# Sequence edits to a minibinder against a *Sulfurimonas* hemerythrin-like domain-containing protein

Target sequence: MIAQEQLPMVAMPSMNDIHLEDMILINQLSSAAQGKNIAATKIFLEELVEHSIAHFSTEEAMMKEHNFPSYSIHKAEHDRVLKELNNITRIFSEGEGDFSLITSYVDGSLIPWLLNHTEILDTDTAIFLVNATKS

Starting binder sequence: MSLEDELRAALREVRRARIASSRKHEFLFLRAFPDGGPGSAERYARDLATPEFQRLARRWDRARRNLSRAARRLQ

Co-folded model of the target and the binder:
């Protein structure tokens, strides 16, 4: 579970909006998995994959367009996380509802990654904003 | 309509409402801040207070509340 206060805010408001939706979907996925609801867990996994594709492509385009210093590292992490999300979704859907797999991945990998990723992005957007205000 | 269909519909509306709100939000931000001149922050704040933007923000907020309701009903 993520509290909204834990989520770092970045200078670009559209990215904050996207990250808030990440938090909502992750928390709903966690709740569904803890409740052992196969249908809800599958639905939230599928939505999280679709949301992440749009989220990562939006960030990559912005970071590349504005020459953000961490672009290559971010893209590599985005590609890894999408692969992980697709794999976890496939394993859950093909199996008998392994809820501990979902909660372990979310708590042990996905949440820590999202918080660190947002902090790094905050640094890059602050540099961009400083440069924009000097024009 | 089944509870699963209701949840999927709620998820679609959250995404659509976020996209609409965020496109306008980003447009207003990028208009204000590459300029960087005096009053940019005040103009941005005024634009966010407009009925047009507030309607988009309220749609997204309502969609998020409806998602929570649909999720609880399925569980």

All structures and effects of sequence changes described here are computed predictions, not measurements.

## Step 1: E4A, L11I, V14F, W60F

In binder helix 1, E4 touches target A39 and I43, L11 touches target F44 and E47, and V14 touches target E21. In helix 3, W60 rests on target D17 and L20. The E4A/L11I/V14F/W60F mutant shows greatly diminished predicted binding. No reliable complex emerges, so the cause cannot be traced. The starting design remains the parent sequence.

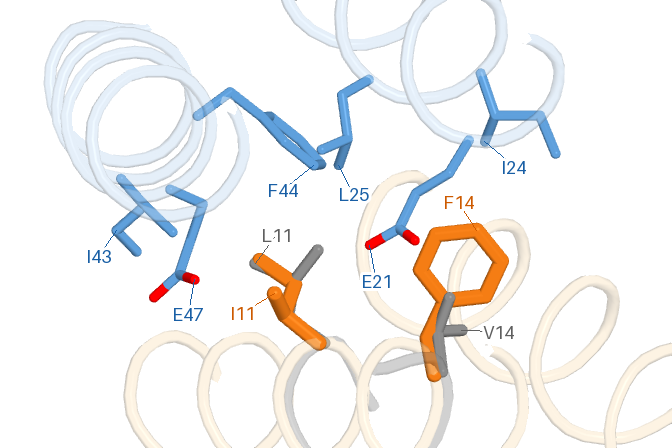
L11I and V14F near target E21, F44 and E47, with old side chains in gray, new ones in orange and target residues in blue. Throughout, dashed lines are the polar contacts of just the one model drawn; the description keeps to bonds found in a majority of the models.

## Step 2: E26D, L30F, F33K, S40I

Late in binder helix 1, E26 hydrogen-bonds to target S14, L30 grazes target M12 and F33 touches target L129. S40, in helix 2, has no lasting contact. If E26D, L30F, F33K and S40I are made, binding is predicted to be better, and this variant becomes the parent sequence.

D26 bonds to both the side chain and backbone of target S14, while F30 lies against target M12, V130 and T133. K33 sits by the like-charged target K134, I40 stays free, and binder Y44 gains target P13 and N16. The added hydrogen bond and broader nonpolar contact plausibly help, although no edit is isolated.

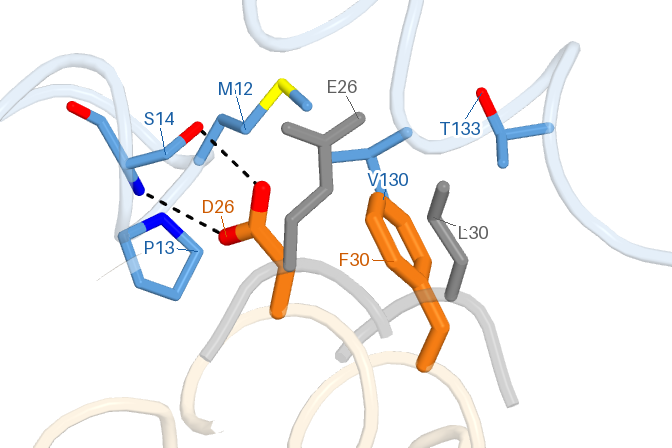
E26D and L30F with target M12, S14, V130 and T133.

## Step 3: D26V, Q75M

Binder D26 hydrogen-bonds to target S14, and the terminal Q75 brushes target S31 and N37. For the D26V/Q75M variant, predicted affinity declines sharply. M75 settles against target S31, A32, N37 and A40, but V26 disengages and binder F30 loses target V130 and T133. Valine's side chain cannot hydrogen-bond, which may outweigh the added terminal packing.

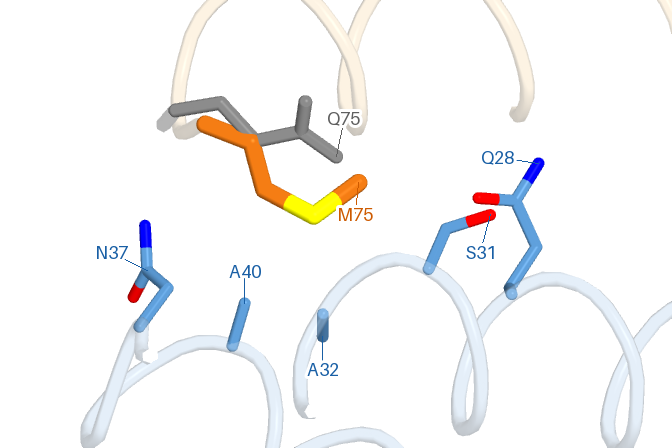
Q75M with target S31, A32, N37 and A40.

## Step 4: R8N, R18F

In helix 1, R8 touches target I43, while R18 contacts target D17 and I18 and forms a salt bridge with target E21. The binder is changed by R8N and R18F. What follows is severe impairment of predicted binding, with no dependable pose. One possible cause is the loss of a positive charge facing acidic residues.

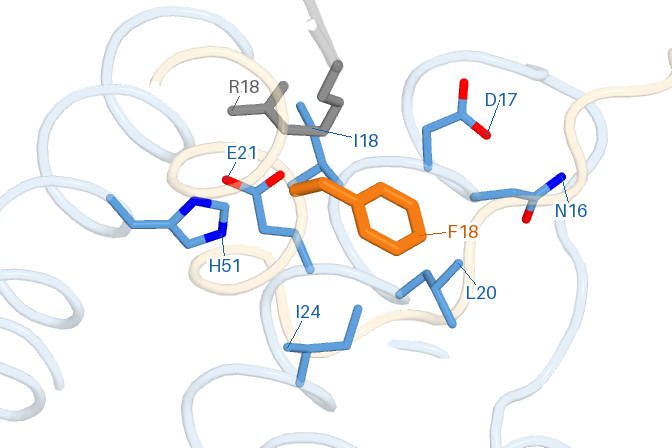
R18F laid onto the parent pose, near target D17, I18 and E21.

## Step 5: F29A, K33I, S68V, L74S

Binder F29 touches target P13 and V130, and K33 adjoins target K134. In helix 3, S68 grazes target Q28, while L74 rests on target A40 and has a backbone hydrogen bond with target N37. The F29A/K33I/S68V/L74S mutant has much diminished predicted binding, and its placement is uncertain. Shrinking F29 and L74 may remove nonpolar support at both ends of the interface.

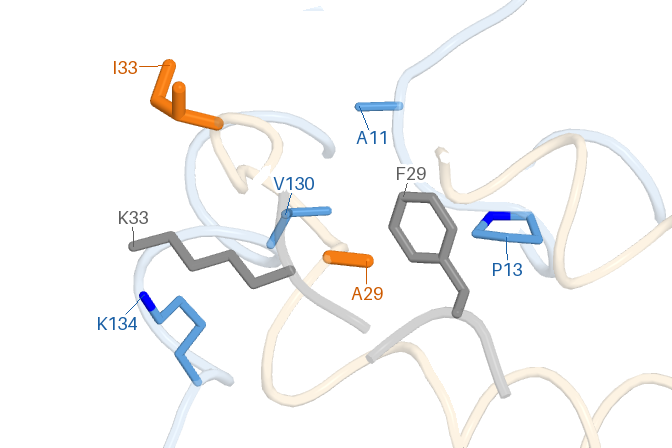
F29A and K33I laid onto the parent pose, near target P13, V130 and K134.

## Step 6: R18K, L74H

Binder R18 pairs with target E21, and L74 covers target A40. If R18K and L74H are made, binding is expected to be far poorer. No trustworthy arrangement is found. Lysine keeps the charge, so the cost may lie in losing arginine's guanidinium group, in the more polar histidine, or in both.

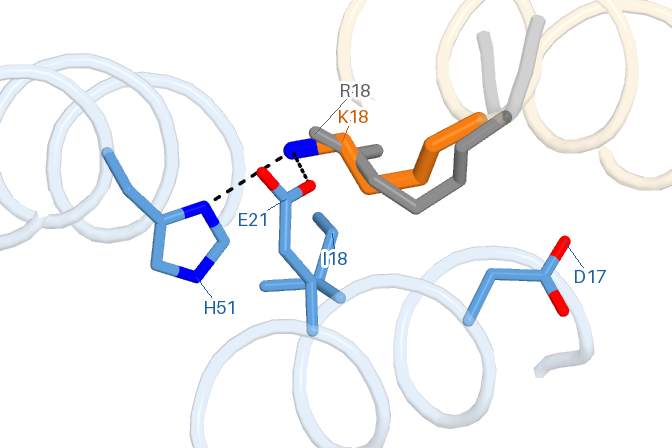
R18K with target D17, I18, E21 and H51.

## Step 7: R23P, E42R, Y44F, S68D

Binder R23 and E42 have no stable contacts, Y44 touches target P13 and hydrogen-bonds to target N16, and S68 skims target Q28. For the R23P/E42R/Y44F/S68D variant, modelled affinity declines steeply. D68 hydrogen-bonds to target Q28, but F44 disengages and the pose shifts, separating binder L11 from target F44. Proline may distort helix 1 even from a position that contributes little contact.

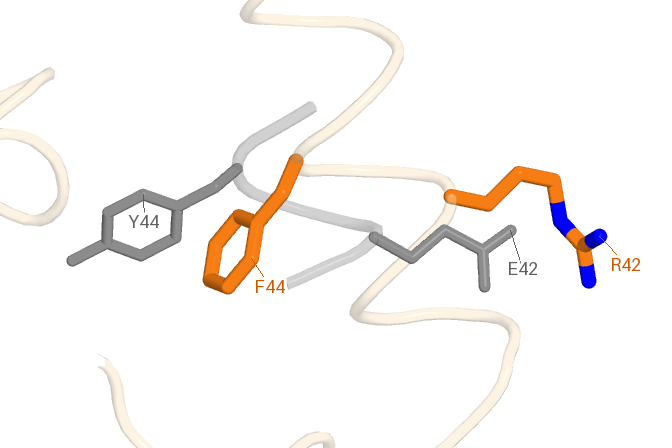
Y44F and E42R, with the parent binder laid onto the new pose and no target residue near enough to draw.

## Step 8: R18K, K33E

R18 spans target D17, I18 and E21, and K33 lies by target K134. The binder is changed by R18K and K33E, and a large impairment of predicted binding follows. K18 still touches target D17 and E21 but loses the salt bridge and the contact with target I18. E33 forms no lasting pair with target K134 despite its opposite charge. Lysine's shorter reach at position 18 may contribute to the loss.

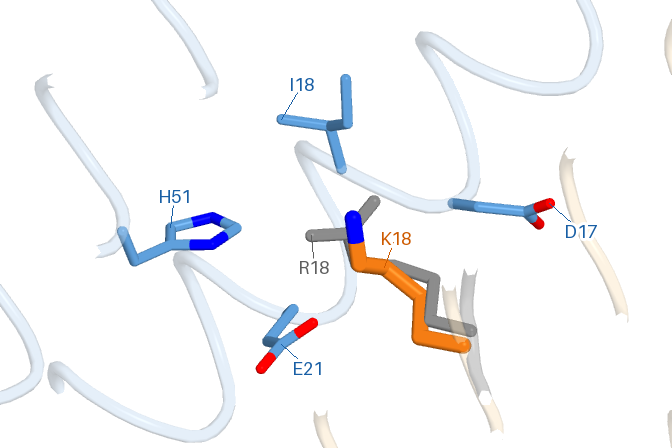
R18K beside target D17, I18 and E21.

## Step 9: P34A, Y44R

Binder P34, at the end of helix 1, has no persistent contact, while Y44 in helix 2 meets target P13 and N16. The P34A/Y44R mutant shows enhanced predicted binding and becomes the parent sequence.

A34 touches target S135, binder F30 gains a backbone hydrogen bond with that residue, and binder K33 reaches target V130. R44 leaves the interface, so the tyrosine contacts appear dispensable. Removing proline may let the helix end fit more closely, though the edits are not tested separately.

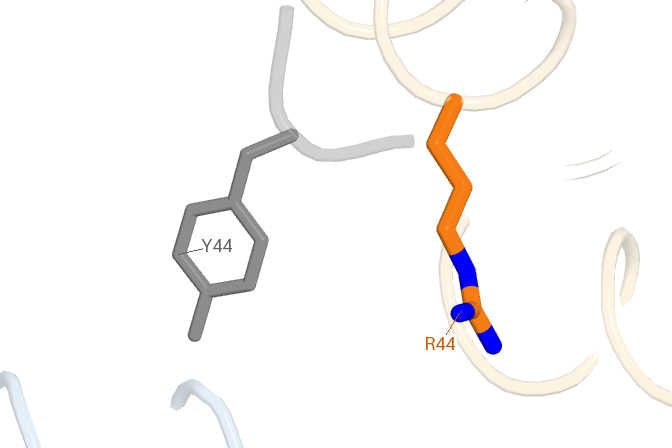
Y44R, with the previous binder laid onto the new pose and no target residue within drawing range.

## Step 10: L7Q, F29Y

Binder L7 lies on target I43 and F44, and F29 on target P13 and V130. If L7Q and F29Y are made, binding is predicted to be much poorer. The binder has no well-defined placement. Both edits bring polar groups to nonpolar surfaces, where shedding water is probably costly.

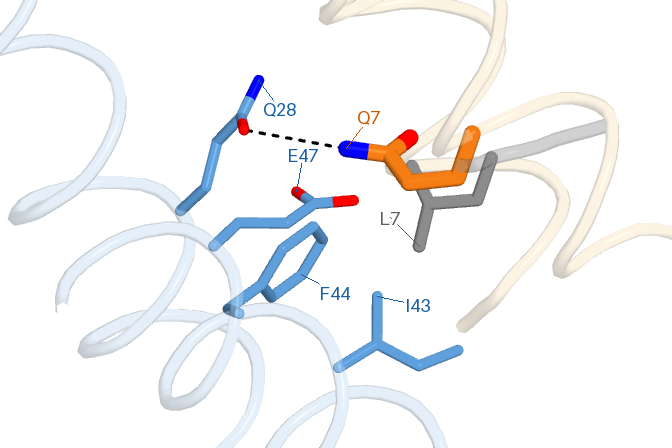
L7Q with target Q28, I43, F44 and E47.

## Step 11: L11I, D26S, L67I, A71F

Binder L11, along with L67 and A71 of helix 3, surrounds target F44, while D26 bonds to target S14. For the L11I/D26S/L67I/A71F variant, computed affinity declines greatly. Both isoleucines retain target F44, but F71 meets target A32 and A40 instead, and S26 only brushes target P13 and S14. Backbone bonds with target S135 and N37 also vanish. The lost hydrogen bonds and extra bulk at position 71 are both plausible causes.

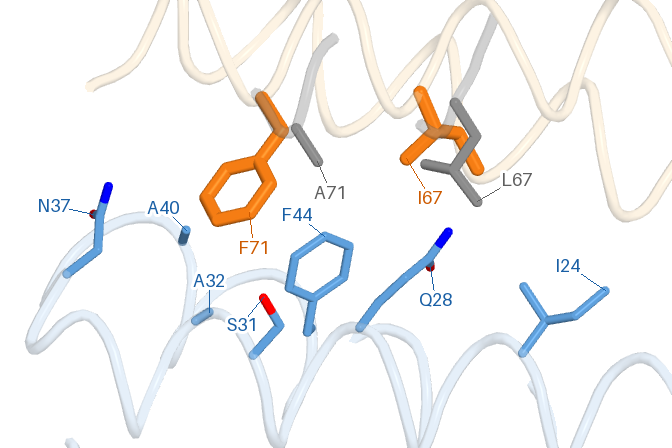
A71F and L67I with target A32, A40 and F44.

## Step 12: D26A, K33P

D26 holds target S14, and K33 leans on target V130. The binder is changed by D26A and K33P. What follows for predicted binding is strong impairment. Neither new residue keeps a stable contact, and binder F30 loses its bond with target S135. Alanine, like valine and serine, fails to reproduce the aspartate's bonds, and proline may also disturb the helix end.

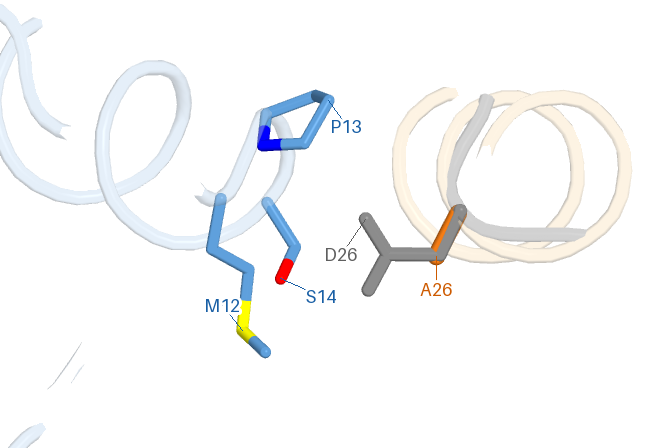
D26A with target M12, P13 and S14.

## Step 13: E4F, R8L, L67P, L74Q

Binder E4 and R8 flank target I43, L67 touches target F44, and L74 covers target A40. Predicted binding of the E4F/R8L/L67P/L74Q mutant is severely diminished. No reliable pose is available to explain this, although a proline within helix 3 could disrupt the fold.

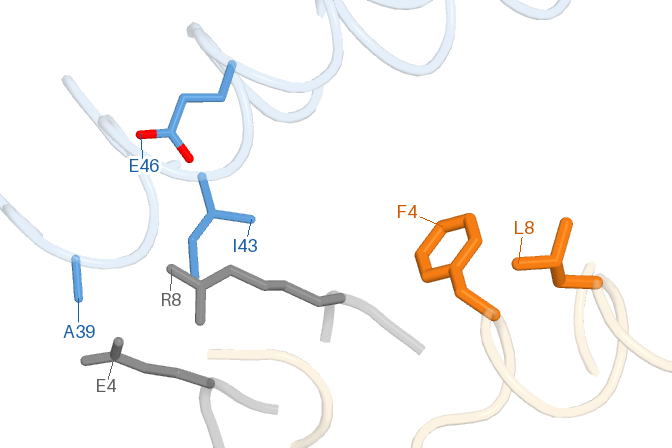
E4F and R8L laid onto the parent pose, near target A39, I43 and E46.

## Step 14: E4L, R8W, R18I, S22K

Binder E4 and R8 contact target I43, R18 pairs with target E21, and S22 touches target S14 and hydrogen-bonds to target D17. If E4L, R8W, R18I and S22K are made, binding is expected to be far poorer. The bound arrangement is unresolved. Isoleucine cannot form the salt bridge, and the larger residues at positions 8 and 22 may crowd the interface.

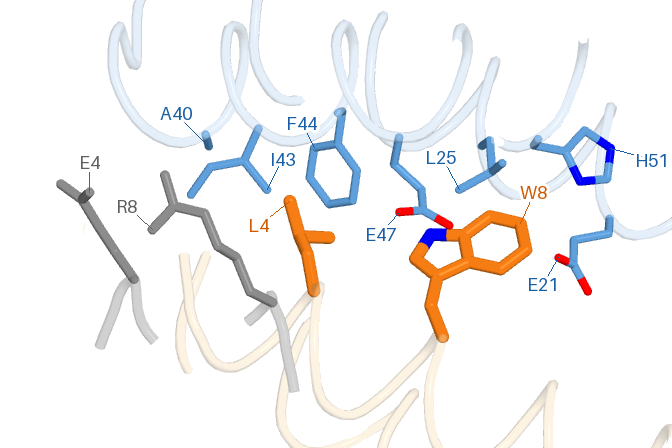
R8W and E4L laid onto the parent pose, near target A40, I43, F44 and E47.

## Step 15: W60F, L74Y

Binder W60 covers target D17 and L20, and L74 meets target N37 and A40. For the W60F/L74Y variant, predicted affinity holds roughly steady, and the parent sequence is retained. F60 keeps the same partners, suggesting that a smaller ring suffices. Y74 spreads over target A39, A40 and I43, perhaps offsetting losses such as the bond with target N37 and the contact of binder L67 with target F44.

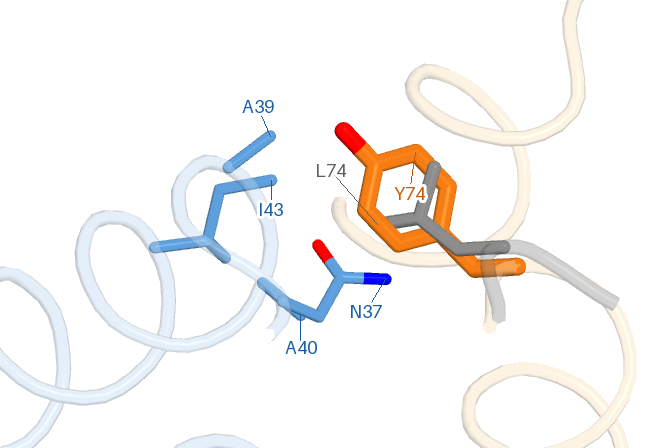
L74Y with target N37, A39, A40 and I43.

## Step 16: R15Y, K33F

In helix 1, R15 forms salt bridges with target E47 and E50, and K33 touches target V130. The binder is changed by R15Y and K33F, and predicted binding is greatly impaired. The binder adopts a different pose, with Y15 on target E21 and I24 and F33 disengaged. The arginine's charge pairs may therefore help set the orientation.

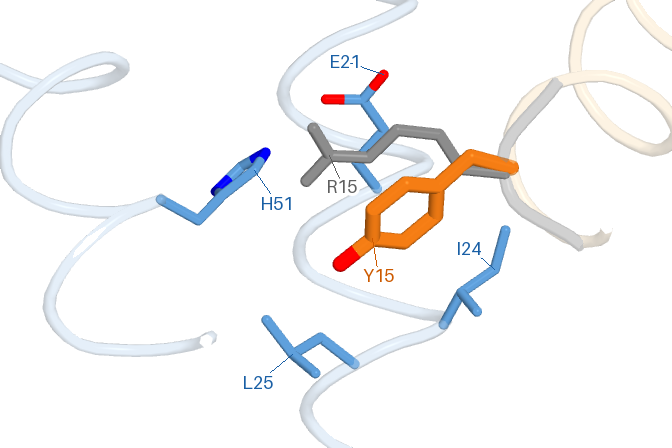
R15Y near target E21 and I24, with the parent binder laid onto the new pose.

## Step 17: L7F, L11S, W60Y, R64K

Binder L7 and L11 share target F44, W60 touches target D17 and L20, and R64 lies along target I24. The L7F/L11S/W60Y/R64K mutant shows diminished predicted binding. F7 extends to target E47 and K64 keeps target I24. S11 and Y60 hydrogen-bond to target E47 and E21, respectively, but give up target F44 and L20. The new polar bonds probably do not repay the lost nonpolar packing.

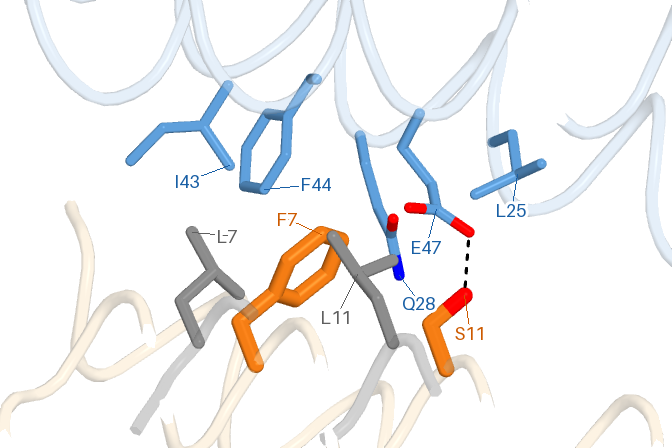
L7F and L11S with target I43, F44 and E47.

## Step 18: L11P, R15L

Binder L11 sits against target F44 and E47, and R15 pairs with target E47 and E50. If L11P and R15L are made, binding is predicted to be much poorer. No credible complex results. Proline probably destabilizes helix 1, and leucine offers the glutamates no countercharge.

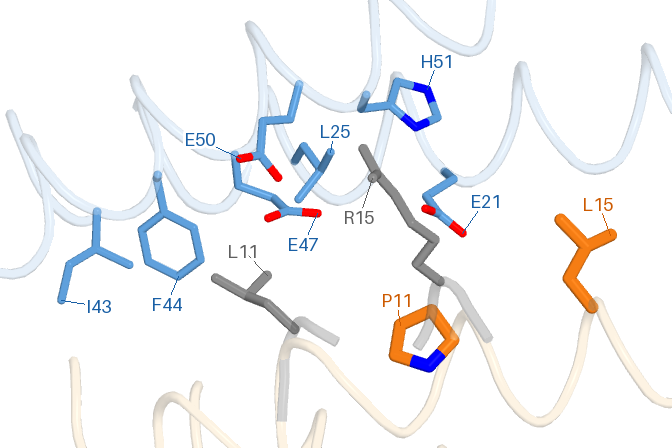
R15L and L11P laid onto the parent pose, near target F44, E47 and E50.

## Step 19: L11F, R18K

Binder L11 contacts target F44 and E47, and R18 contacts target D17, I18 and E21. For the L11F/R18K variant, predicted affinity declines sharply. F11 adds target L25 and I43, but binder L67 loses target F44. K18 keeps the salt bridge yet again misses target I18. Charge alone may be insufficient at position 18, or the larger ring may disturb nearby packing.

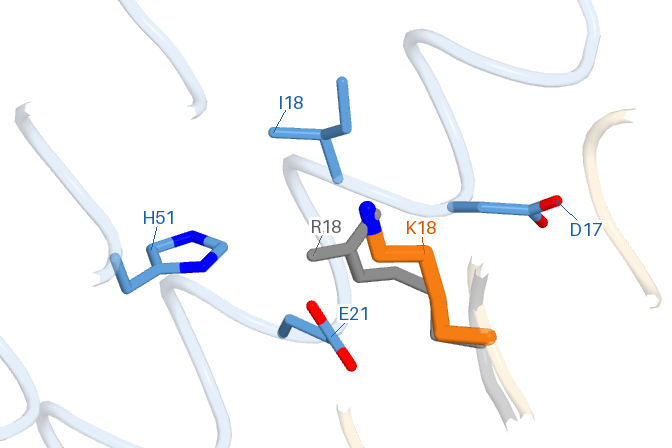
R18K among target D17, I18, E21 and H51.

## Final design: E26D, L30F, F33K, P34A, S40I, Y44R

The best design carries the edits of steps 2 and 9. Its predicted binding is far better than that of the starting design, and its interface is modelled with confidence.

Final binder sequence: MSLEDELRAALREVRRARIASSRKHDFLFFRAKADGGPGIAERRARDLATPEFQRLARRWDRARRNLSRAARRLQ

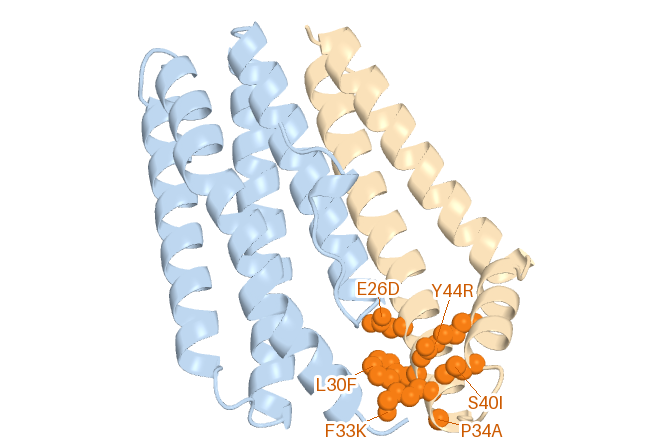
The final complex, with the target in pale blue, the binder in pale orange and side chains that differ from the start as orange spheres.

## What the predictions favor

Binder helices 1 and 3 carry the interface. Because every step combines edits, the preferences at single positions are inferences.

Around target I43 and F44, the predictions favor leucines at binder positions 7, 11 and 67 and a small residue at 71. Position 74 suits a large, mostly nonpolar side chain over target A40, and position 60 an aromatic ring over target L20. Tyrosine and phenylalanine, respectively, are tolerated there together.

The target's acidic residues favor binder R15 opposite target E47 and E50, and binder R18 opposite target E21. Every variant with lysine at 18 fares far worse. Farther along the binder, the favored arrangement has S22 against target D17, D26 hydrogen-bonded to target S14, F29 and F30 covering the patch formed by target M12, P13 and V130, and A34 beside target S135.

The predictions disfavor new prolines in the contacting helices, polar replacements for the packing leucines, and loss of binder R15, R18 or the hydrogen bonding at position 26, even when contacts are gained elsewhere.